# Side-chain swaps in a nanobody against YbeY

The target is human endoribonuclease YbeY.

Target sequence: MSLVIRNLQRVIPIRRAPLRSKIEIVRRILGVQKFDLGIICVDNKNIQHINRIYRDRNVPTDVLSFPFHEHLKAGEFPQPDFPDDYNLGDIFLGVEYIFHQCKENEDYNDVLTVTATHGLCHLLGFTHGTEAEWQQMFQKEKAVLDELGRRTGTRLQPLTRGLFGGS

Starting nanobody, numbered sequentially along the chain: EVQLVESGGGVVQPGGSLRLSCAASGFTLSFARLYWYRQAAGIERELIASITIVGITYYVDSVKGRFTISRDNSENTMYLQMNSLRAEDTGLYYCAARPLGMSPGSPYWGQGTLVTVSS

Structure prediction before any mutation:
Amino acid sequence: MSLVIRNLQRVIPIRRAPLRSKIEIVRRILGVQKFDLGIICVDNKNIQHINRIYRDRNVPTDVLSFPFHEHLKAGEFPQPDFPDDYNLGDIFLGVEYIFHQCKENEDYNDVLTVTATHGLCHLLGFTHGTEAEWQQMFQKEKAVLDELGRRTGTRLQPLTRGLFGGS
Amino acid sequence: EVQLVESGGGVVQPGGSLRLSCAASGFTLSFARLYWYRQAAGIERELIASITIVGITYYVDSVKGRFTISRDNSENTMYLQMNSLRAEDTGLYYCAARPLGMSPGSPYWGQGTLVTVSS
């Protein structure tokens, strides 16, 4: 049962320990702390390449999620059959993209945390392709981030808040 | 064309060691979940080891502590180091890879390499 964060880029300095600490709390809030999770921090070039190959979109983006359990519906927990199935999958964080999209009044490390939480919700089957799906994901993200904020003394807003059918 | 090619199988005495290699072509192992399976005669193929993109490993209890899965992304190759081999380790060994976005039921497979541990 581990959270591993790998940094595959040198363009933006990142602090993995604070991010790990926040996402460990998010995993407990979601009740998935027994599942392995991989987070890979990448620059624009790499996330654009991944986006093109696996999503047919040749642009950089903030986050791409690759679930281990591909057919989960939102609200379902993974039901592992074997010990190696205790895995949620992998989240690619576009840390360069996020840095350049970050507003002057936003804390970069908070935006990283919110974006990783959004990616984790996708690993658990949440989507936002329809209005109903958007509402469900928004409510989930807000609940998680509100509780994270209570435990850490910060105020965080969901990424899903402003978009219908977005990433 | 996508290929996985195993090598390093052979005949070894109990207590011996072998190192299996699996070279990939047509795709990169960097962003793939990697697996070793074993098939003994008359038995279904079983997962014995796996390694995730970020390096998290799994081993079935019968090989834990004796076998080590690894990858070398610069050589586009994965490995299985097998130590303290036993007669029950005899079988056909397959590597498998599941690139990002690929369904769990349809990984890429190698052709297999035979390991015989003579008693």

All structures and binding effects here are computed predictions, not measurements.

## 1. I53K and R98Y

Problem: What do I53K in CDR2 and R98Y in CDR3 do to predicted affinity for the target?

Solution: They reduce it greatly, so the start is retained. Binder I53 originally rests against target D90, while binder R98 forms a salt bridge with target E70 and a hydrogen bond to the backbone of target F68. After the swaps, the nanobody cannot be placed reliably. Either could be responsible.

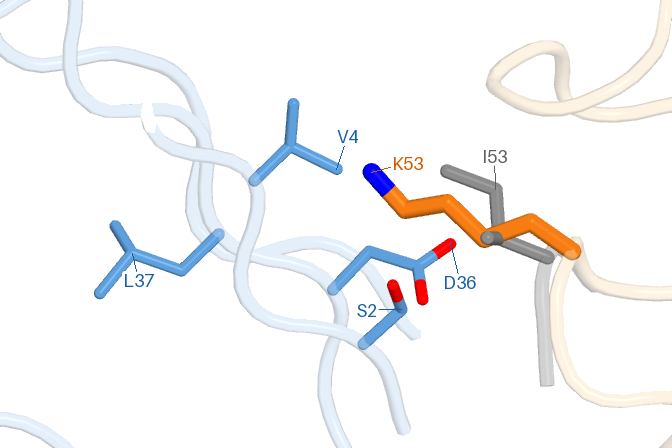
I53K near target S2, V4, D36 and L37, with the old binder laid onto the new pose, the old side chain gray, the new one orange and target residues blue. Each close-up shows one of several predicted models, with close polar atoms joined by dashes; a bond that most other predictions lack is treated as absent in the text.

## 2. M102Y

Problem: Which better describes the M102Y design: a stronger predicted binder than the start, or a weaker one?

Solution: Neither; it is about equivalent and is set aside. In CDR3, methionine grazes target E70, whereas tyrosine grazes target Y54. Binder I53 gains a backbone hydrogen bond to target R6 and binder P104 meets target E70, but binder R98 loses its hydrogen bond to target F68. These changes may offset one another.

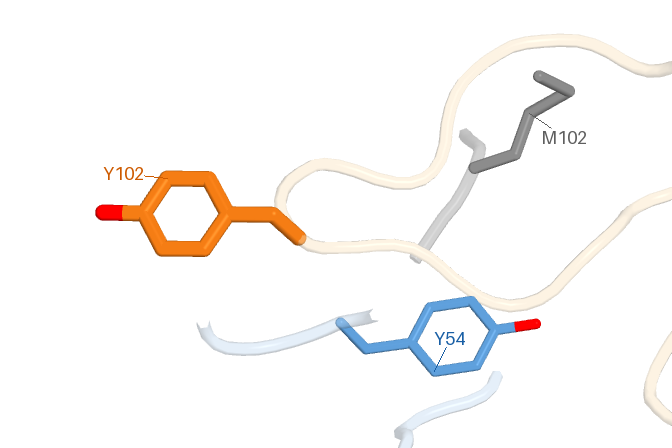
M102Y beside target Y54, with the old binder laid onto the new pose.

## 3. F31W and R33Y

Problem: After F31W and R33Y in CDR1, is the binder expected to attach better than before?

Solution: Yes, it is, and both swaps carry forward. Binder F31 lies against target I50 and F92; the larger tryptophan keeps F92 and trades I50 for target L8 and I40, also hydrophobic.

Binder R33 forms a salt bridge with target D90 and a hydrogen bond to the backbone of target F66. Tyrosine gives these up, hydrogen-bonds to D90 and stays against target F68. Binder I53 also gains a backbone hydrogen bond to target R6. Aromatic rings plausibly suit this largely nonpolar surface, but neither swap can be credited alone.

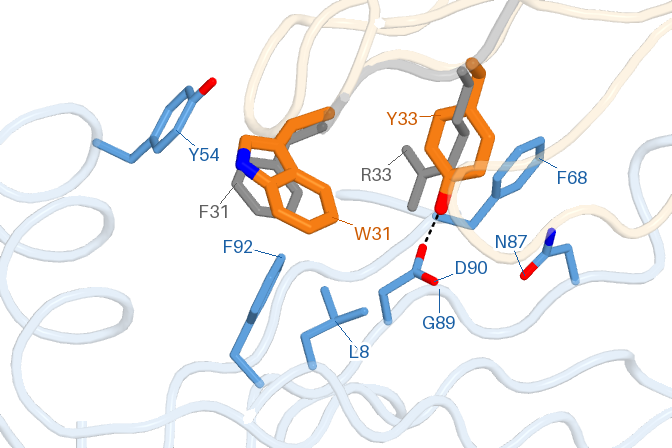
F31W and R33Y among target L8, F68, D90 and F92.

## 4. T28S

Problem: The budget covers only designs predicted to improve binding. Does T28S qualify?

Solution: It doesn't; predicted binding is flat, and design 3 remains the best design so far. Neither threonine nor serine at this CDR1 position keeps a consistent contact with the target, so the missing methyl group probably matters little. Binder P104 settles against target F68 without evident benefit.

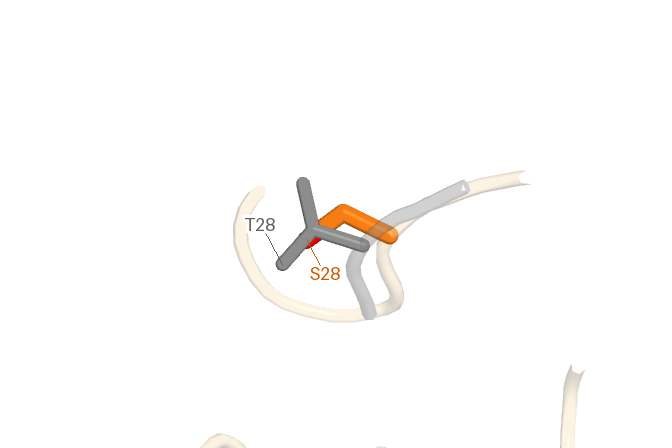
T28S, with no target residue close enough to draw.

## 5. Y58K and M102Y

Problem: What do Y58K and M102Y do to computed affinity?

Solution: They leave it about the same, and neither is kept. In CDR2, binder Y58 leans on target P83 and D84. Lysine keeps the D84 contact, forms a salt bridge with target D36 and hydrogen-bonds to the backbones of target P83 and Y86. Binder residue 102 still skims target E70, which binder S103 now hydrogen-bonds. However, binder W31, I56 and R98 each lose some packing, which may cancel the polar gains.

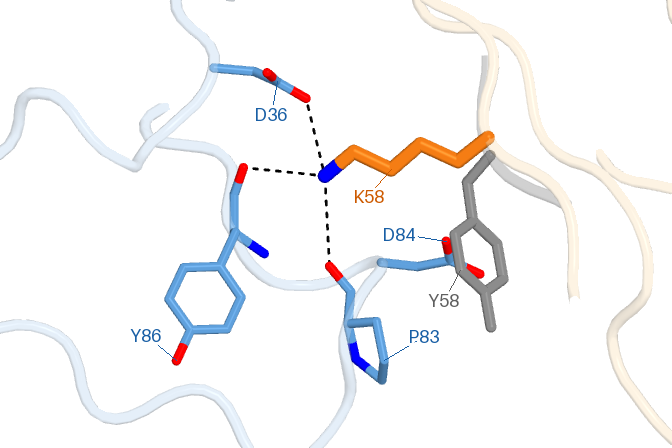
Y58K with target D36, P83, D84 and Y86.

## 6. L100I

Problem: Is the L100I design a stronger or weaker predicted binder than the best design so far?

Solution: A slightly stronger one, so L100I is kept. Both side chains at this CDR3 position sit against target Y54, F66 and F92, while binder W31 shifts from target I40 to I50. Isoleucine branches nearer the backbone and may fit this aromatic patch a little better, though the contacts do not establish why.

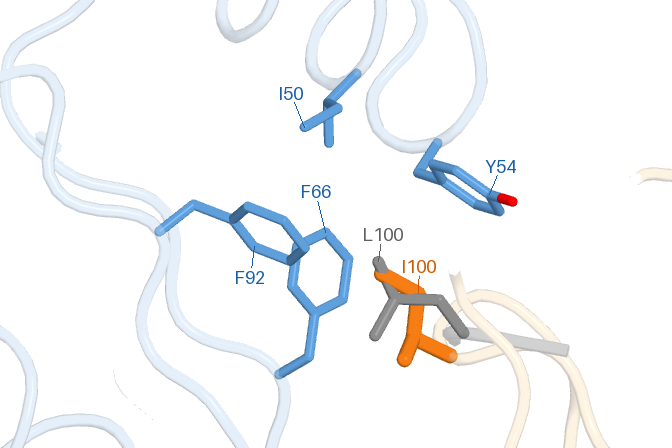
L100I with target I50, Y54, F66 and F92.

## 7. T52L and I100V

Problem: After T52L and I100V, does the modelled binder attach better than before?

Solution: No, it attaches less well, and both swaps are dropped. Binder V100 keeps target Y54 and F66 but no longer reaches target F92. In CDR2, L52 presses on target N87, which threonine only brushes. Among other shifts, binder L47 moves from target D84 to F82. The shorter valine may underfill the aromatic patch, but T52L could also contribute.

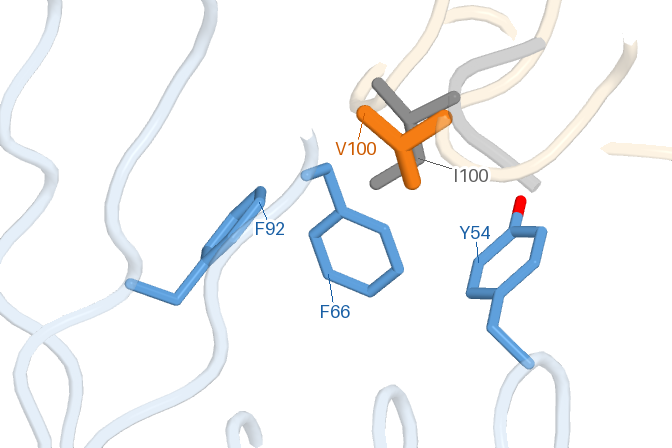
I100V with target Y54, F66 and F92.

## 8. I53Y

Problem: Only predicted gains in binding earn funding. Does I53Y qualify?

Solution: It doesn't; predicted binding falls sharply, and isoleucine stays. Binder I53 fits against target D90, whereas the tyrosine design has no dependable binding arrangement. Here a single swap is responsible. The position may lack room for a longer, more polar side chain, which would also fit the lysine result in design 1.

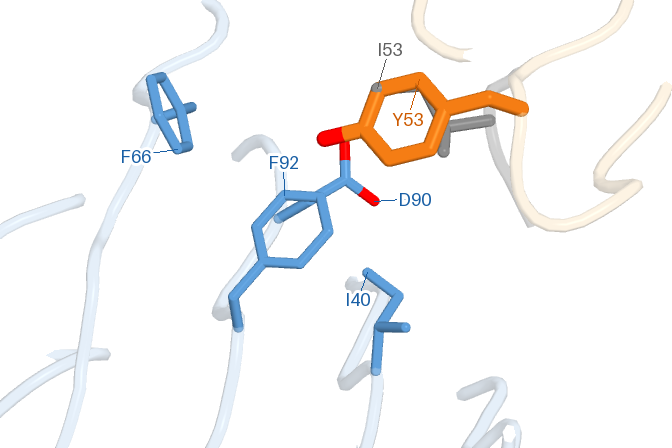
I53Y with target I40, F66, D90 and F92.

## 9. S103K

Problem: What does S103K in CDR3 do to predicted affinity?

Solution: It leaves it essentially alone and is not adopted. Lysine could in principle pair with acidic target E70, but like serine it makes only glancing contact. Elsewhere, binder V54 gains a backbone hydrogen bond to target R6 and binder P104 meets target F68, while binder R98 loses its hydrogen bond to that residue.

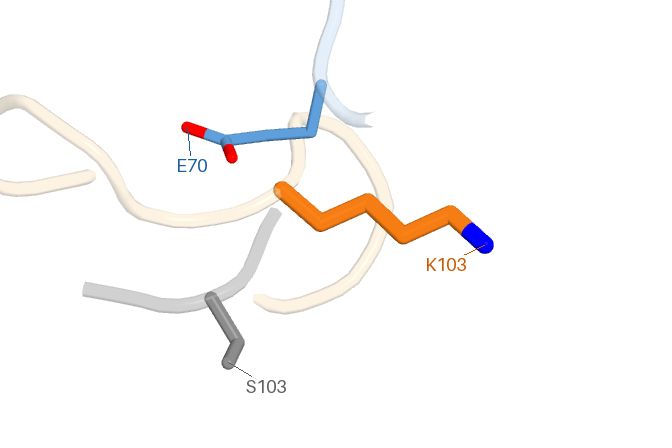
S103K beside target E70.

## 10. G55D and M102Y

Problem: Which describes the design with G55D and M102Y: a stronger predicted binder or a weaker one?

Solution: Neither; it roughly matches design 6, which is retained. In CDR2, G55 has no lasting target contact, while aspartate forms a salt bridge with target R6. Binder Y102 only brushes target Y54 and E70. Binder I53 adds packing on target I40 and F92, but binder V54 stops packing on target R6 and binder R98 loses its hydrogen bond to target F68, possibly balancing the gains.

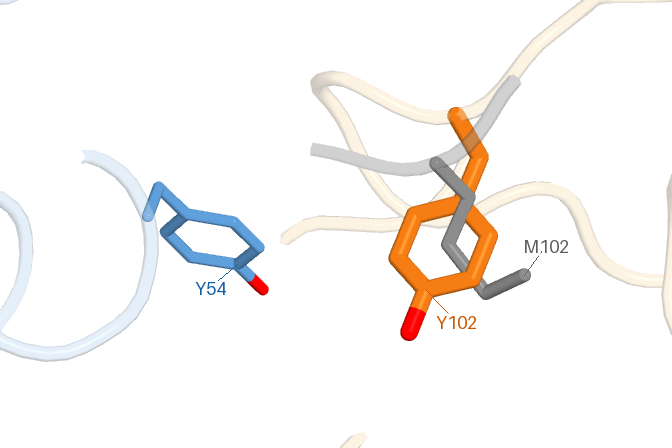
M102Y beside target Y54.

## 11. M102Y

Problem: With M102Y alone added to design 6, is the binder expected to attach better?

Solution: No, about as before, so the swap is left out. Like methionine, binder Y102 hardly reaches target E70. Binder S103 gains a hydrogen bond to that glutamate, apparently worth little, perhaps because water competes for it.

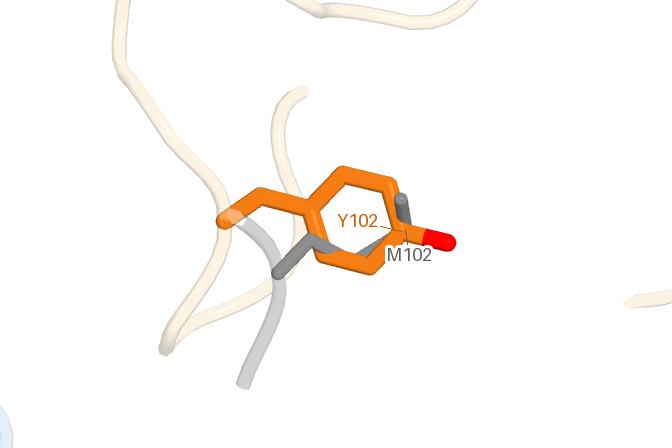
M102Y, with no target residue near enough to show.

## 12. M102Y and S103K

Problem: The budget is reserved for better predicted binders. Do M102Y and S103K together qualify?

Solution: They do; predicted binding goes up slightly, and both carry forward. Binder Y102 still only grazes target E70, and K103 loses serine's faint contact there. The added packing lies elsewhere, between binder I53 and target I40 and F92. Neither swap helps alone on the same background, so the pair may act indirectly; their own contacts do not explain the gain.

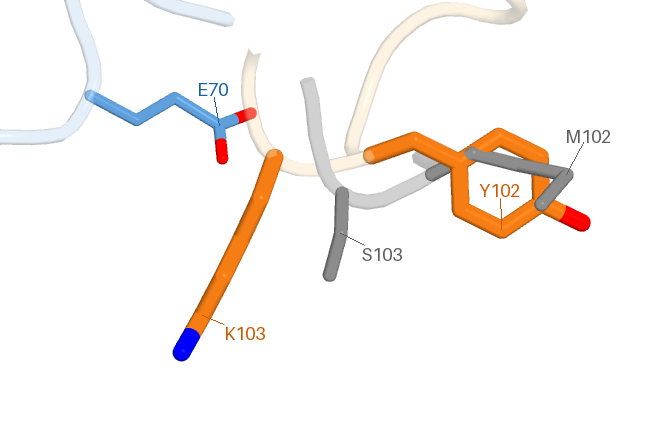
M102Y and S103K with target E70.

## 13. P104H

Problem: What does P104H in CDR3 do to modelled affinity?

Solution: It reduces it slightly, so proline stays. Binder P104 has no stable target contact here, and histidine merely skims target E70. Binder R98 and K103 gain contacts with that glutamate, but packing is lost between binder W31 and target I50 and between binder R98 and target F68. Proline's rigidity may help shape the loop.

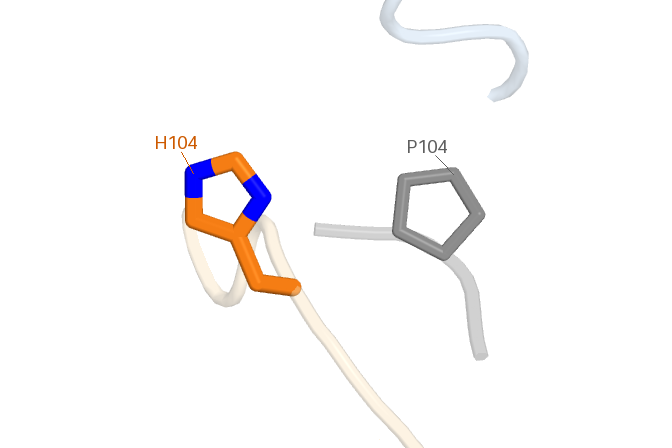
P104H, with the old binder laid onto the new pose and no target residue close enough to draw.

## 14. G55D

Problem: Is the G55D design a stronger or weaker predicted binder than the best design so far?

Solution: A slightly stronger one, and the swap is kept. Binder G55 scarcely meets target R6, whereas aspartate lies against it and forms a salt bridge. Charge pairing probably helps. In exchange, binder V54 loses packing on target R6 and binder W31 on target I50. Both losses also occur in design 10, which may explain why the benefit is small here and absent there.

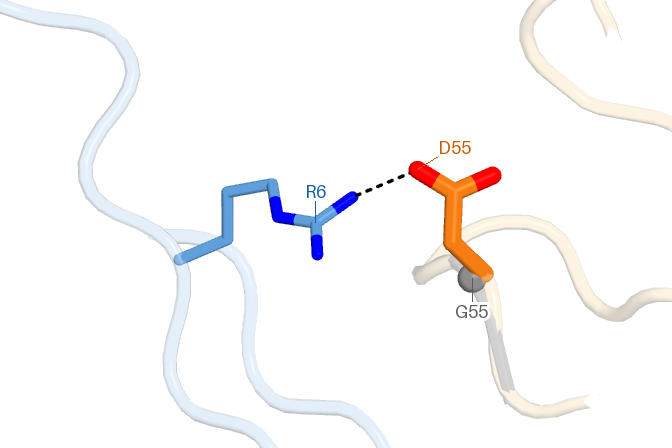
G55D beside target R6.

## 15. V54A and Y102R

Problem: After V54A and Y102R, is the binder predicted to attach better than before?

Solution: No, far less well, and both swaps are discarded. In CDR2, V54 covers target V4, G38 and I40 and makes a backbone hydrogen bond to target R6. Alanine retains only V4. Binder R102 loses tyrosine's contact with target E70, and binder R71 comes near target R6, placing positive charges together. Lost hydrophobic packing is a plausible cause, although the swaps are not tested separately.

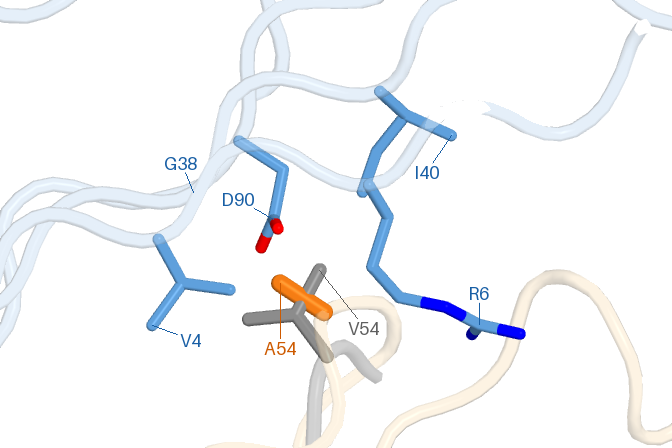
V54A with target V4, R6, G38, I40 and D90.

## 16. G101L

Problem: There is money only for swaps expected to improve binding. Does G101L qualify?

Solution: It doesn't; computed binding is flat, so glycine stays. In CDR3, G101 lightly touches target F66 and E70. Leucine settles against target Y54 and F66, but binder Y102 loses its packing on target E70. The extra hydrophobic contact may simply replace what its neighbour gives up.

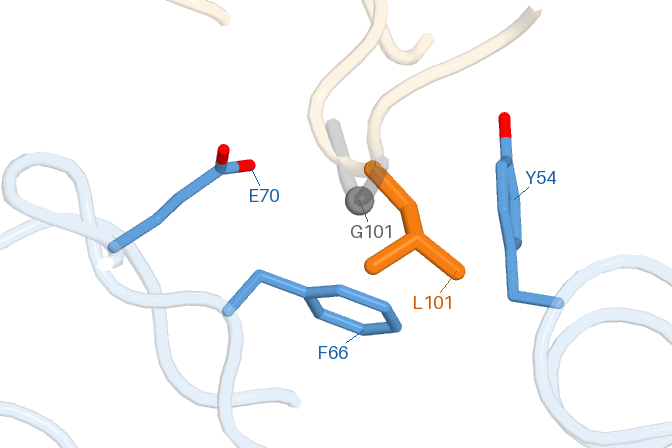
G101L with target Y54, F66 and E70.

## 17. D55Y and G101V

Problem: What do D55Y and G101V do to predicted affinity?

Solution: They leave it about level, and neither is kept. Binder Y55 stays against target R6 but cannot form aspartate's salt bridge. Binder V101 reaches target Y54 and F66, while binder I100 loses target Y54 and binder W31 loses target L8. Again, a larger residue at binder position 101 comes with lost contacts nearby, suggesting a trade.

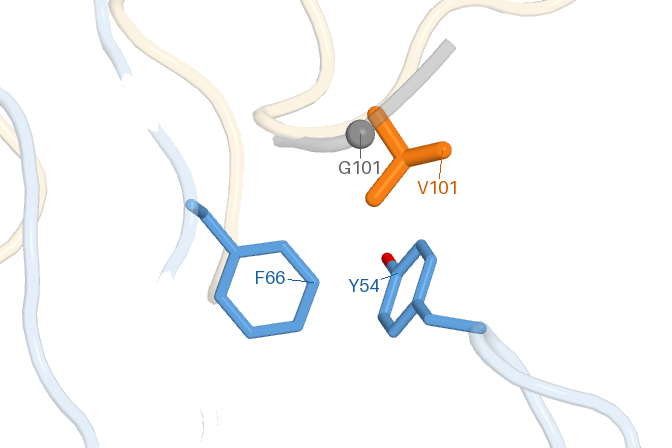
G101V with target Y54 and F66.

## What YbeY wants from a binder

The best overall is design 14, carrying F31W, R33Y, G55D, L100I, M102Y and S103K. It is predicted to bind far better than the start, with a confidently modelled interface.

Final sequence: EVQLVESGGGVVQPGGSLRLSCAASGFTLSWAYLYWYRQAAGIERELIASITIVDITYYVDSVKGRFTISRDNSENTMYLQMNSLRAEDTGLYYCAARPIGYKPGSPYWGQGTLVTVSS

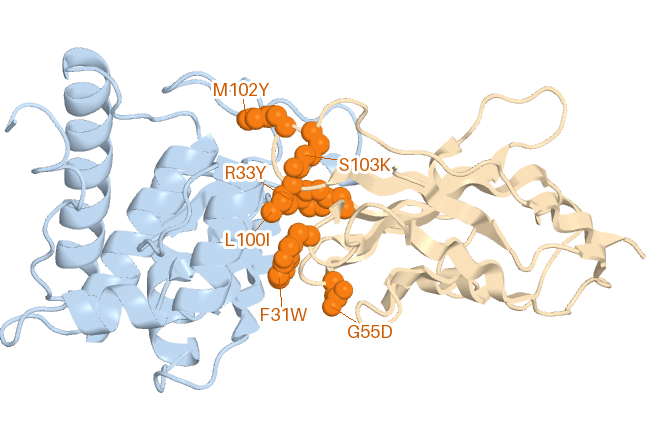
The whole final complex, with the target pale blue, the binder pale orange and side chains that differ from the start as orange spheres.

The predictions favor a hydrophobic centre. Binder W31 covers target L8, I40 and F92, while binder Y33, introduced with it, offers a ring to target F68 and a hydrogen bond to target D90. Branched aliphatic side chains complete it: binder I53 against target I40, D90 and F92; binder V54 against target V4, G38 and I40; and binder I100 against target Y54, F66 and F92.

Around this centre, the favored design pairs opposite charges: binder D55 with target R6, and binder R98 with target E70. Binder I56 lies on target S2, V4 and D36, and binder L47 and Y58 meet the target helix around D84. Binder Y102 and K103 help slightly, and only together.

The predictions argue against tyrosine at binder position 53. Less certainly, because the swaps come in pairs, they disfavor I53K with R98Y, V54A with Y102R, and I100V with T52L. They mildly prefer keeping binder P104 and show no benefit from extra hydrophobic bulk at binder position 101.